Mutations at the interface between a nanobody and a YwqK family antitoxin

The surface covered by the nanobody combines strands and loops of a YwqK family toxin-antitoxin system antitoxin from Ruminococcus albus, with aromatic side chains lying among charged ones. All structures and binding outcomes here are computed, not measured.

Target sequence: MKPSEIDVLSKEYVIEHGTEFHGEEICWGGDYGDLVCSSEGVPFTGLLFELYRNGNLAYYSYYEKGRQHGLSIRFHVSGNIESCGVFAGGFPVGKSYEWYDSGKLKLIRDHYKNDYHYKYTEYDENEDIVRQGEA

Starting nanobody: QVQLVESGGGLVQAGGSLRLSCAASGFTFRDLLTWWYRQAPGKEREWVAAIRDLTDRTWYADSVKGRFTISRDNAKNTVYLQMNSLKPEDTAVYYCNVIEGYWFLPGKSYWGQGTQVTVSA

In silico complex, binder last:
């Protein structure tokens, strides 16, 4: 999968419609500890983001009831896409991808059970496979 | 293996200072989120401060703002908590918690064993 094949939200849209992460808005919700909450302790639903110091998006991710649900995209400091994946109820589903800053594919994870188990293929910047395995 | 080694706790008089350290090993250097928590006897665990590797952002609980500073030394893979103007109510076991987080992998949550901070009146 190439970066250009992904329907990526603009920085302007994300800032306008999203909520910036503030660190203190995390509360415990389960084995993985990634329950995002409002300052009042209500599990967060919406679009969450952070910015690098240079103002570029670091990531955006959809949440439902404090857990990732929907598309999650991460960026290199340069603004180029770094990774992309989909979550359902806090668990990764289907395939997730990572890219070098050059846009070349770096890693594919296949979440074949729609959970945190995966098969993976890792590439170098010459697009050659350097590792494969399962976790 | 992931390991967290906490240090720097001890006994100090009110108004004094301590610096806690949380040295991490066994990670790839990714977008870690490091928290300091504390727990006094008979009380619930209280969040104190956080630092995000990805963005170099820091956050503090209201009870410690202006007195505590969280920082990171990437060369040593260590997160610090500088605690100034300590009060008896800061007495607690302080825990370092690290989430090794990709948004596509659940970061395993790792905890240190804790380090005791005791502030005498």
């Amino acid at each position: 999968m190439k970066p250009s094949e992904i329907d990526v939200l603009s920085k302007e849209y994300v800032i306008e419609h999203g909520t910036e992460f503030h660190g203190e808005e995390i509360c415990w919700g389960g084995d993985y500890g990634d329950l995002v909450c409002s300052s009042e302790g209500v599990p967060f639903t919406g679009l969450l983001f952070e910015l690098y110091r240079n103002g570029n998006l670091a990531y955006y991710s959809y949440y439902e009831k404090g857990r990732q649900h929907g598309l999650s995209i991460r960026f290199h400091v340069s603004g180029n896409i770094e990774s992309c994946g989909v979550f359902a109820g806090g668990f990764p589903v289907g395939k997730s991808y990572e890219w070098y800053d050059s846009g070349k594919l770096k890693l594919i994870r296949d979440h074949y059970k729609n959970d945190y188990h995966y098969k993976y293929t890792e590439y170098d910047e010459n697009e050659d496979i350097v590792r494969q395995g399962e976790a | 293996q992931v390991q967290l080694v906490e240090s720097g706790g001890g006994l100090v008089q009110a108004g004094g200072s301590l610096r806690l350290s949380c040295a991490a090993s066994g990670f790839t250097f990714r977008d870690l989120l490091t928290w300091w928590y504390r727990q006094a006897p008979g009380k619930e665990r209280e969040w104190v401060a956080a630092i995000r590797d990805l963005t170099d952002r820091t956050w503090y609980a209201d009870s410690v703002k202006g007195r505590f500073t969280i920082s990171r030394d990437n060369a040593k893979n260590t997160v610090y908590l500088q605690m100034n103007s300590l009060k008896p109510e800061d007495t607690a076991v302080y825990y370092c918690n690290v989430i090794e987080g990709y948004w596509f992998l659940p970061g395993k949550s790792y905890w240190g064993q804790g380090t005791q901070v005791t502030v005498s009146a």

Numbering is sequential along each chain, not by an antibody scheme. Mutations are always in the binder, and each design is compared with the parent sequence, the best design up to that point.

The first design combines L33F, L54R, D56G and S109N. In the binder's CDR2, Leu54 rests on target Tyr52, Ala58 and Tyr59, and Asp56 on target Arg53. Leu33 (CDR1) and Ser109 (CDR3) graze target Phe21 and Trp28, respectively. The variant is predicted to be a far worse binder than the parent sequence. It has no reliable binding geometry, and no single mutation can be blamed.

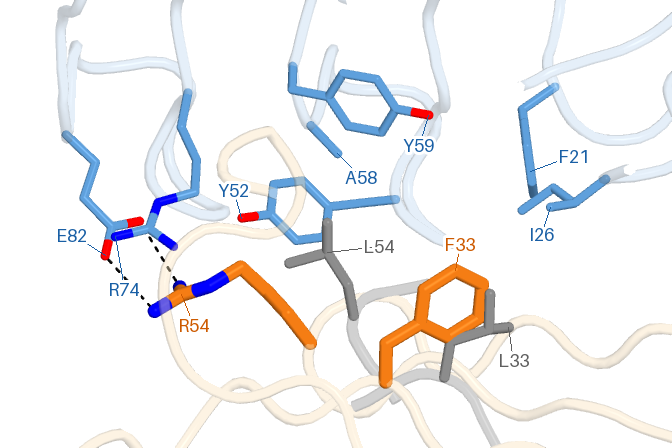
L54R and L33F near target Phe21, Tyr52 and Arg74, with old side chains gray, new ones orange and target residues blue. Only one of the repeated predictions is pictured each time, with dashes for its possible hydrogen bonds; the description keeps to bonds found in a majority of the models.

R52P, F104Y, L105W and G107L come next. Binder Arg52 (CDR2) forms a salt bridge with target Glu50. In CDR3, Phe104 lies against target Ser83, Phe87 and their neighbors, Leu105 meets target Arg109 and Tyr118, and Gly107 brushes target Tyr32. The set seems to leave modelled complex formation about unchanged and is not kept. The new residues touch lightly at most, but the binder shifts and its Tyr102 reaches target Tyr59, which may compensate.

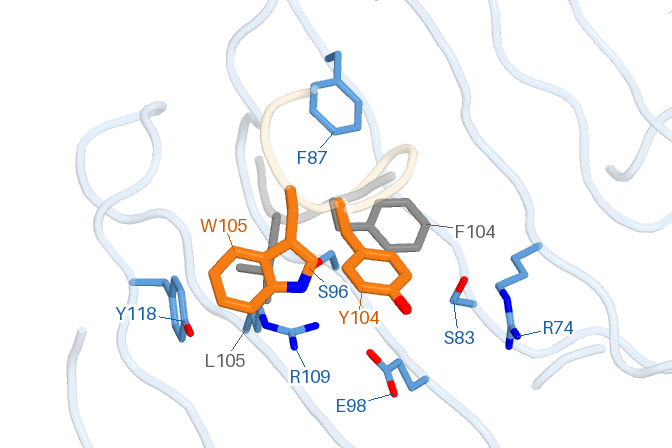
F104Y and L105W near target Phe87, Arg109 and Tyr118.

L54N alone replaces the leucine lying on target Tyr52, Ala58 and Tyr59. It is a large setback for predicted binding, leaving no dependable model of the complex. A short, polar amide probably cannot cover this aromatic patch as a longer hydrocarbon does.

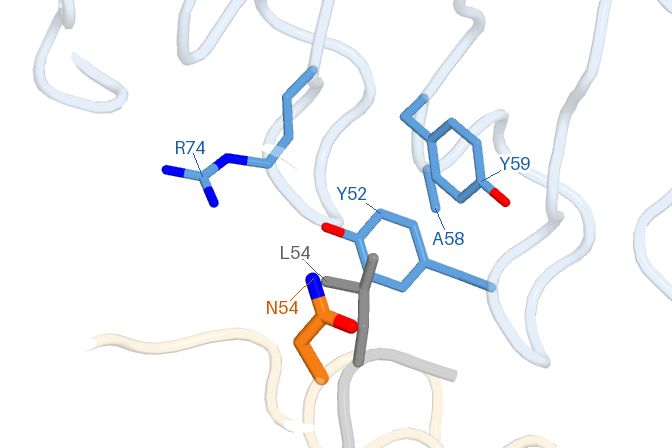
L54N near target Tyr52, Ala58 and Tyr59.

W103K changes a CDR3 tryptophan that contacts target Tyr59 and Gln68. This variant is computed to bind worse than the parent sequence. The lysine lies against target Arg74, and binder Leu105 leaves target Tyr118. Losing the ring and bringing positive charges together are both plausible costs.

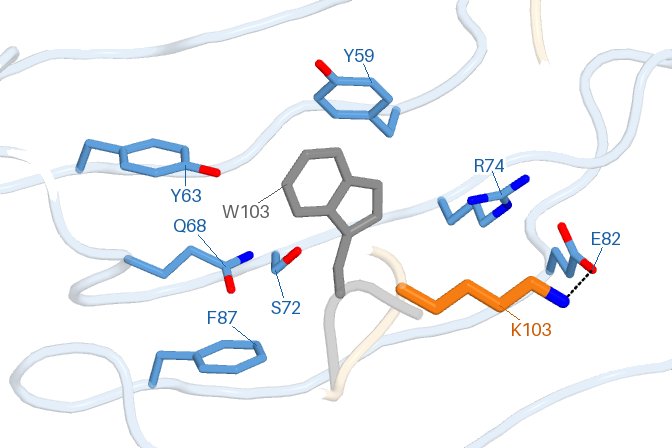
W103K near target Tyr59, Gln68 and Arg74.

R52E, D56G, F104N and P106K alter the binder residues that meet target Glu50, Arg53, the Phe87 patch, and Tyr32 with Tyr116, respectively. Together they seem to strongly disfavor modelled complex formation. No credible placement emerges. An acid facing target Glu50 could be repulsive, but its effect is not isolated.

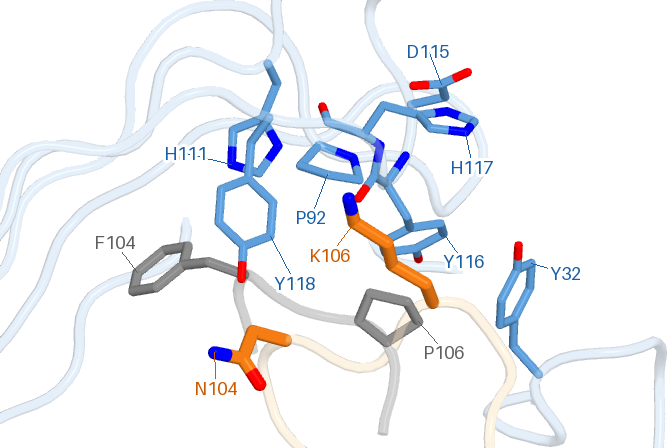
F104N and P106K laid onto the parent's pose, near target Tyr32, Tyr116 and Tyr118.

D53W replaces a CDR2 aspartate with no stable target contact. It is a setback for predicted binding. The tryptophan also finds no partner, yet the binder moves: its Trp103 trades target Tyr59 for Phe87, and its Phe104 leaves target Ser83 and Cys84 for Tyr59. The added bulk may act indirectly, through loop shape.

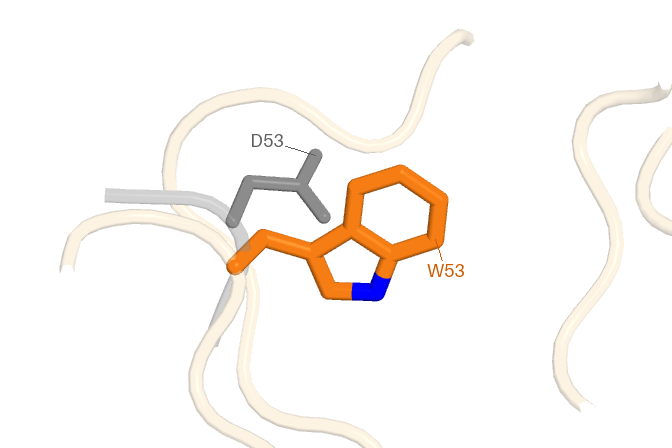
D53W, with no target residue close enough to be drawn.

F104G removes the ring that covers target Ser83, Cys84, Gly85, Phe87 and Ser96. The variant is expected to bind about as well as the parent sequence and is not kept. The glycine only skims target Gln68, and the shifted CDR3 loses target Tyr116 and Tyr118, while binder Trp35 gains target Gly23. The ring appears dispensable here despite its broad contact.

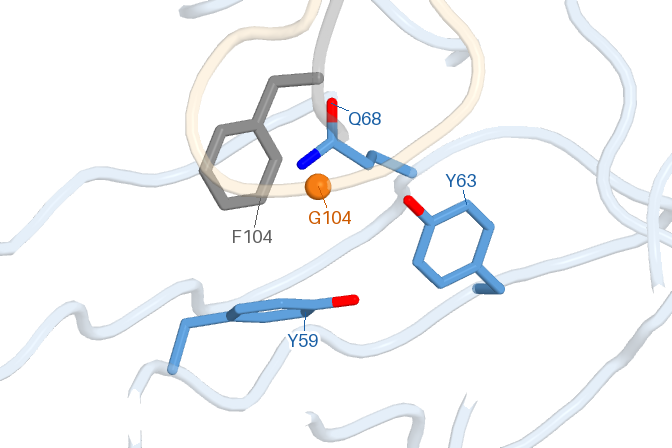
F104G near target Tyr59, Tyr63 and Gln68, with the old binder laid onto the new pose.

R30D reverses the charge of a CDR1 residue in slight contact with target Glu82. It seems to favor modelled complex formation, and this design becomes the parent sequence. Binder Asp30 takes over the salt bridge to target Arg74 from binder Asp31. As the pose shifts, binder Thr55 meets target Tyr52 and binder Asp56 gains a backbone hydrogen bond with target Arg53. An acid probably suits the vicinity of Arg74 better than another arginine.

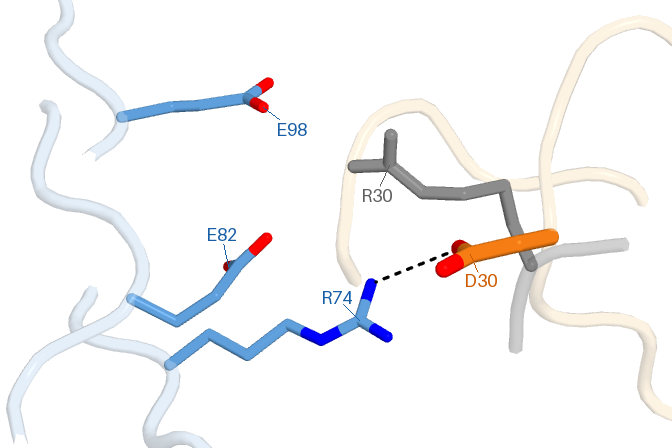
R30D near target Arg74, Glu82 and Glu98.

Y102N changes a CDR3 tyrosine with no persistent partner. It is roughly neutral for predicted binding and is not retained. The asparagine only grazes target Arg74 and Glu98, suggesting a peripheral position. A new salt bridge from binder Asp56 to target Arg53 brings no evident benefit.

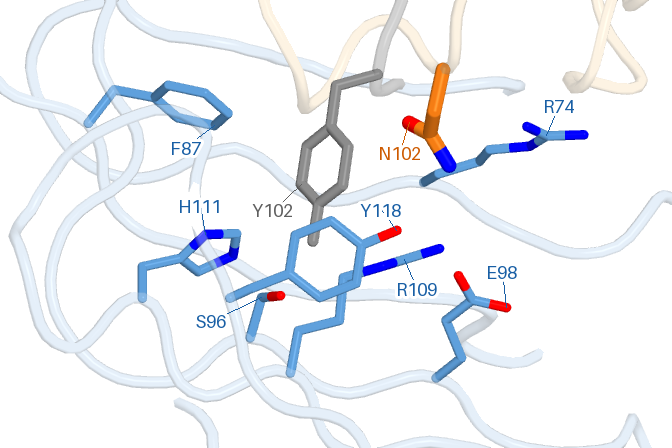
Y102N near target Arg74 and Glu98.

L54I and D56L follow. Binder Leu54 now rests on target Tyr52 and Arg74, and Asp56 both contacts and hydrogen bonds with target Arg53. The variant is predicted to be a much worse binder than the parent sequence. The isoleucine hardly reaches either partner, the new leucine keeps the contact without the hydrogen bond, and binder Asp30 loses its salt bridge. Either mutation could be responsible.

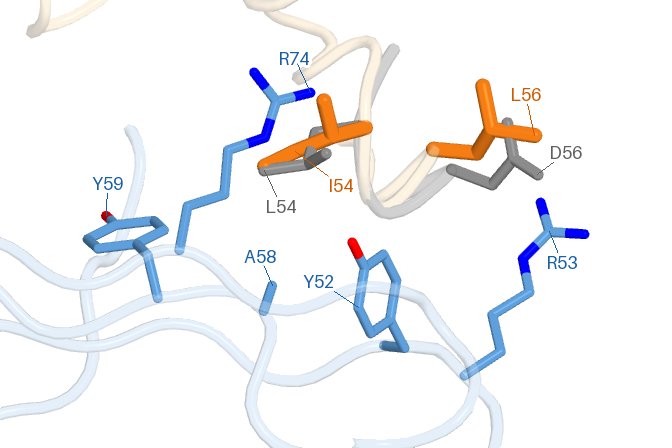
L54I and D56L near target Tyr52, Arg53 and Arg74.

W35Y is paired with L54K. Binder Trp35 (CDR1) lies on target Ile26 and hydrogen bonds to the backbone of target Gly23, while Leu54 meets target Tyr52 and Arg74. The pair seems to favor modelled complex formation and is carried forward. The tyrosine preserves the tryptophan's interactions. The lysine keeps a hydrocarbon stem on target Tyr52 and adds a salt bridge to target Glu82. That may offset its closeness to target Arg74 and the loss of the Asp30 salt bridge and Thr55 hydrogen bond, though neither mutation is tested alone.

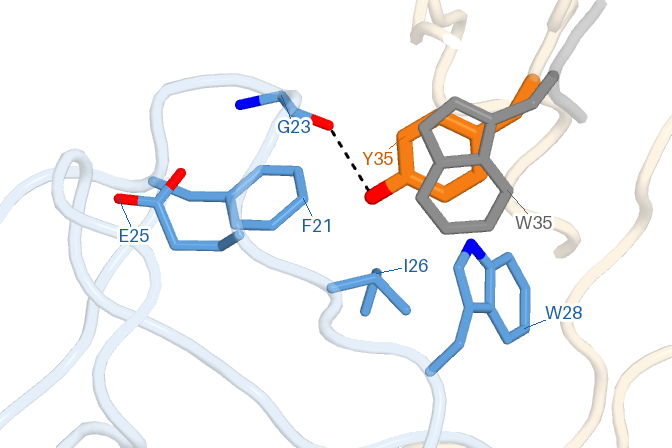
W35Y near target Phe21, Gly23 and Ile26.

Y35N, K54R, G107P and S109N are applied together. Binder Tyr35 engages target Gly23 and Ile26, Lys54 meets target Tyr52 and Glu82, and Gly107 and Ser109 skim the target loop around Tyr32 and Asp34. The set improves predicted binding and gives the new parent sequence. Binder Arg54 keeps the salt bridge and hydrogen bonds to target Tyr52 and the Phe75 backbone. Binder Asn109 lies on target Trp28 and hydrogen bonds to target Asp34, while Asn35 and Pro107 touch only lightly. The added polar bonds may explain the gain. Arg54 and Asn109 also appeared in the first design, so their value probably depends on the surrounding sequence.

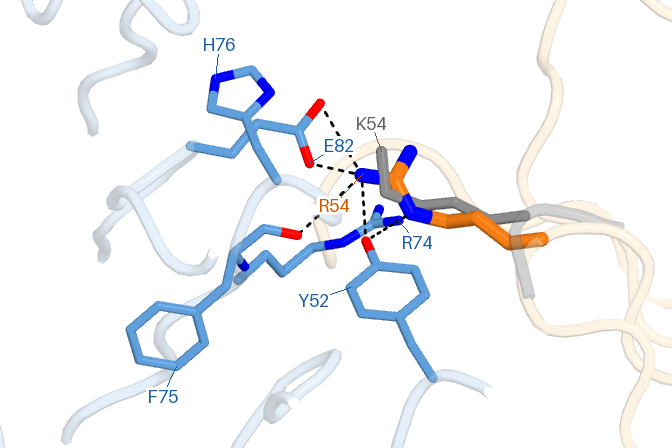
K54R near target Tyr52, Arg74, Phe75 and Glu82.

The next design carries D53S, D56G, W103F and P107D. Binder Asp53 has no stable partner, Asp56 engages target Arg53, Trp103 lies on target Arg74, and Pro107 brushes target Tyr32 and Gly33. The variant is computed to bind far worse than the parent sequence. The glycine keeps only the backbone hydrogen bond, and the phenylalanine moves to target Tyr59, Gln68 and Ser72. Binder Ser53 and Asp107 make little or no contact. Weaker coverage of the target arginines may contribute.

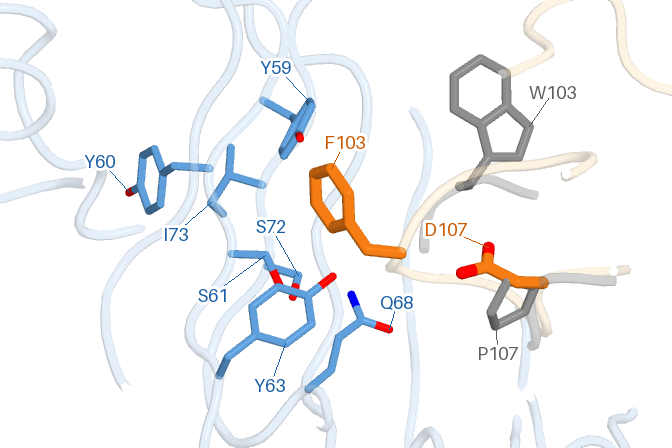
W103F and P107D near target Tyr59, Gln68 and Ser72, with the old binder laid onto the new pose.

L33R, R54Y, D56T and F104L replace the binder residues that meet target Phe21, Tyr52 with Glu82, Arg53, and Ser72 with Phe87, respectively. They seem to strongly disfavor modelled complex formation, and no trustworthy arrangement results. Tyrosine cannot form a salt bridge with target Glu82, but that is only one possible cause.

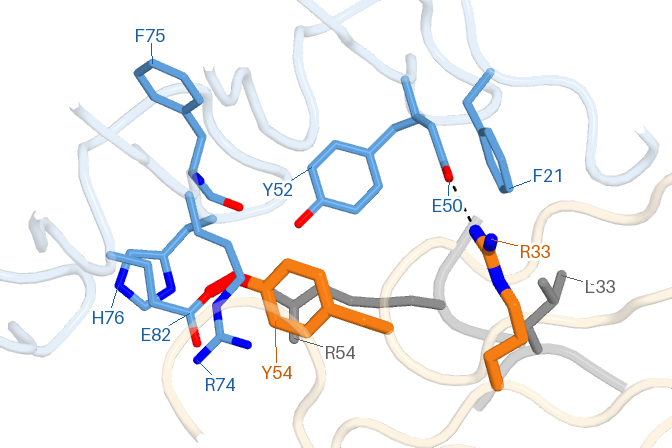
R54Y and L33R near target Phe21, Tyr52 and Glu82.

R54L and N97D change the binder arginine bonded to target Tyr52, Phe75 and Glu82, and a CDR3 asparagine that grazes target Trp28. The pair is a large setback for predicted binding. The leucine returns to target Tyr52, Ala58 and Tyr59, the aspartate rests on target Trp28, and binder Leu105 leaves target Arg109. Losing the arginine's polar bonds is a likely cost, although N97D may share responsibility.

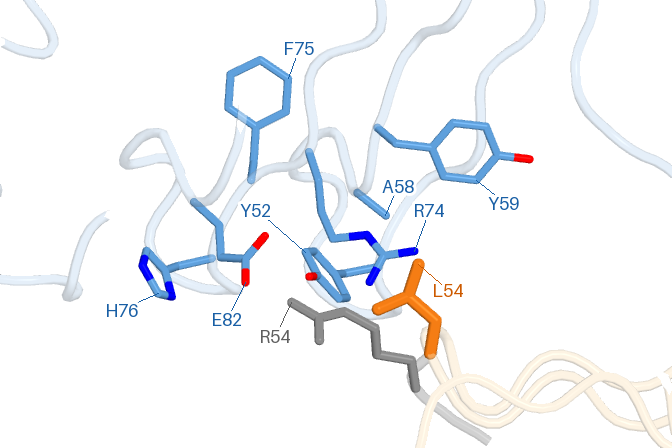
R54L near target Tyr52, Ala58, Tyr59 and Glu82.

The best design overall carries R30D, W35N, L54R, G107P and S109N. It has a confidently modelled interface and is predicted to bind far better than the starting nanobody.

Final sequence: QVQLVESGGGLVQAGGSLRLSCAASGFTFDDLLTNWYRQAPGKEREWVAAIRDRTDRTWYADSVKGRFTISRDNAKNTVYLQMNSLKPEDTAVYYCNVIEGYWFLPPKNYWGQGTQVTVSA

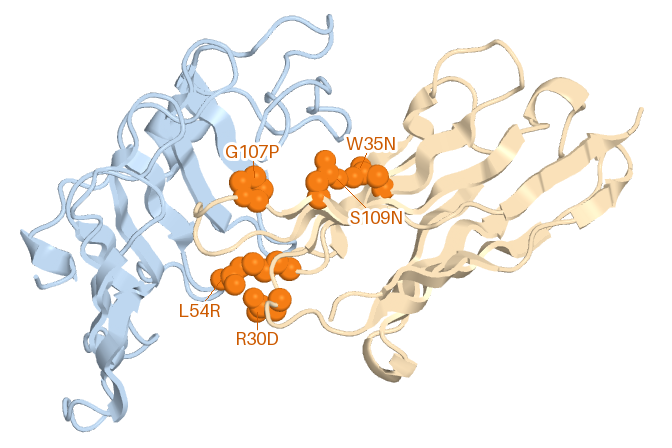
The whole final complex, with the target pale blue, the binder pale orange and side chains that differ from the start as orange spheres.

The predictions favor a binder anchored through CDR2. Position 54 suits a long, basic side chain that can lie along target Tyr52 and reach target Glu82. Binder Arg52 and Arg57 pair with target Glu50 and Glu20, although a design lacking Arg52 fares about as well as its parent. Asp56 is best kept against target Arg53, since every design replacing it scores far worse, albeit always alongside other mutations. Around target Arg74, the models favor acids at binder positions 30 and 31 and tryptophan at 103. Binder Trp47 and Trp59 cover the target loop from Phe21 to Glu24, and Tyr37, Asn109 and Trp111 surround target Trp28, with Asn109 also bonding to target Asp34. Binder positions 102 and 104 appear tolerant. The predictions argue against asparagine at 54, lysine at 103 and tryptophan at 53.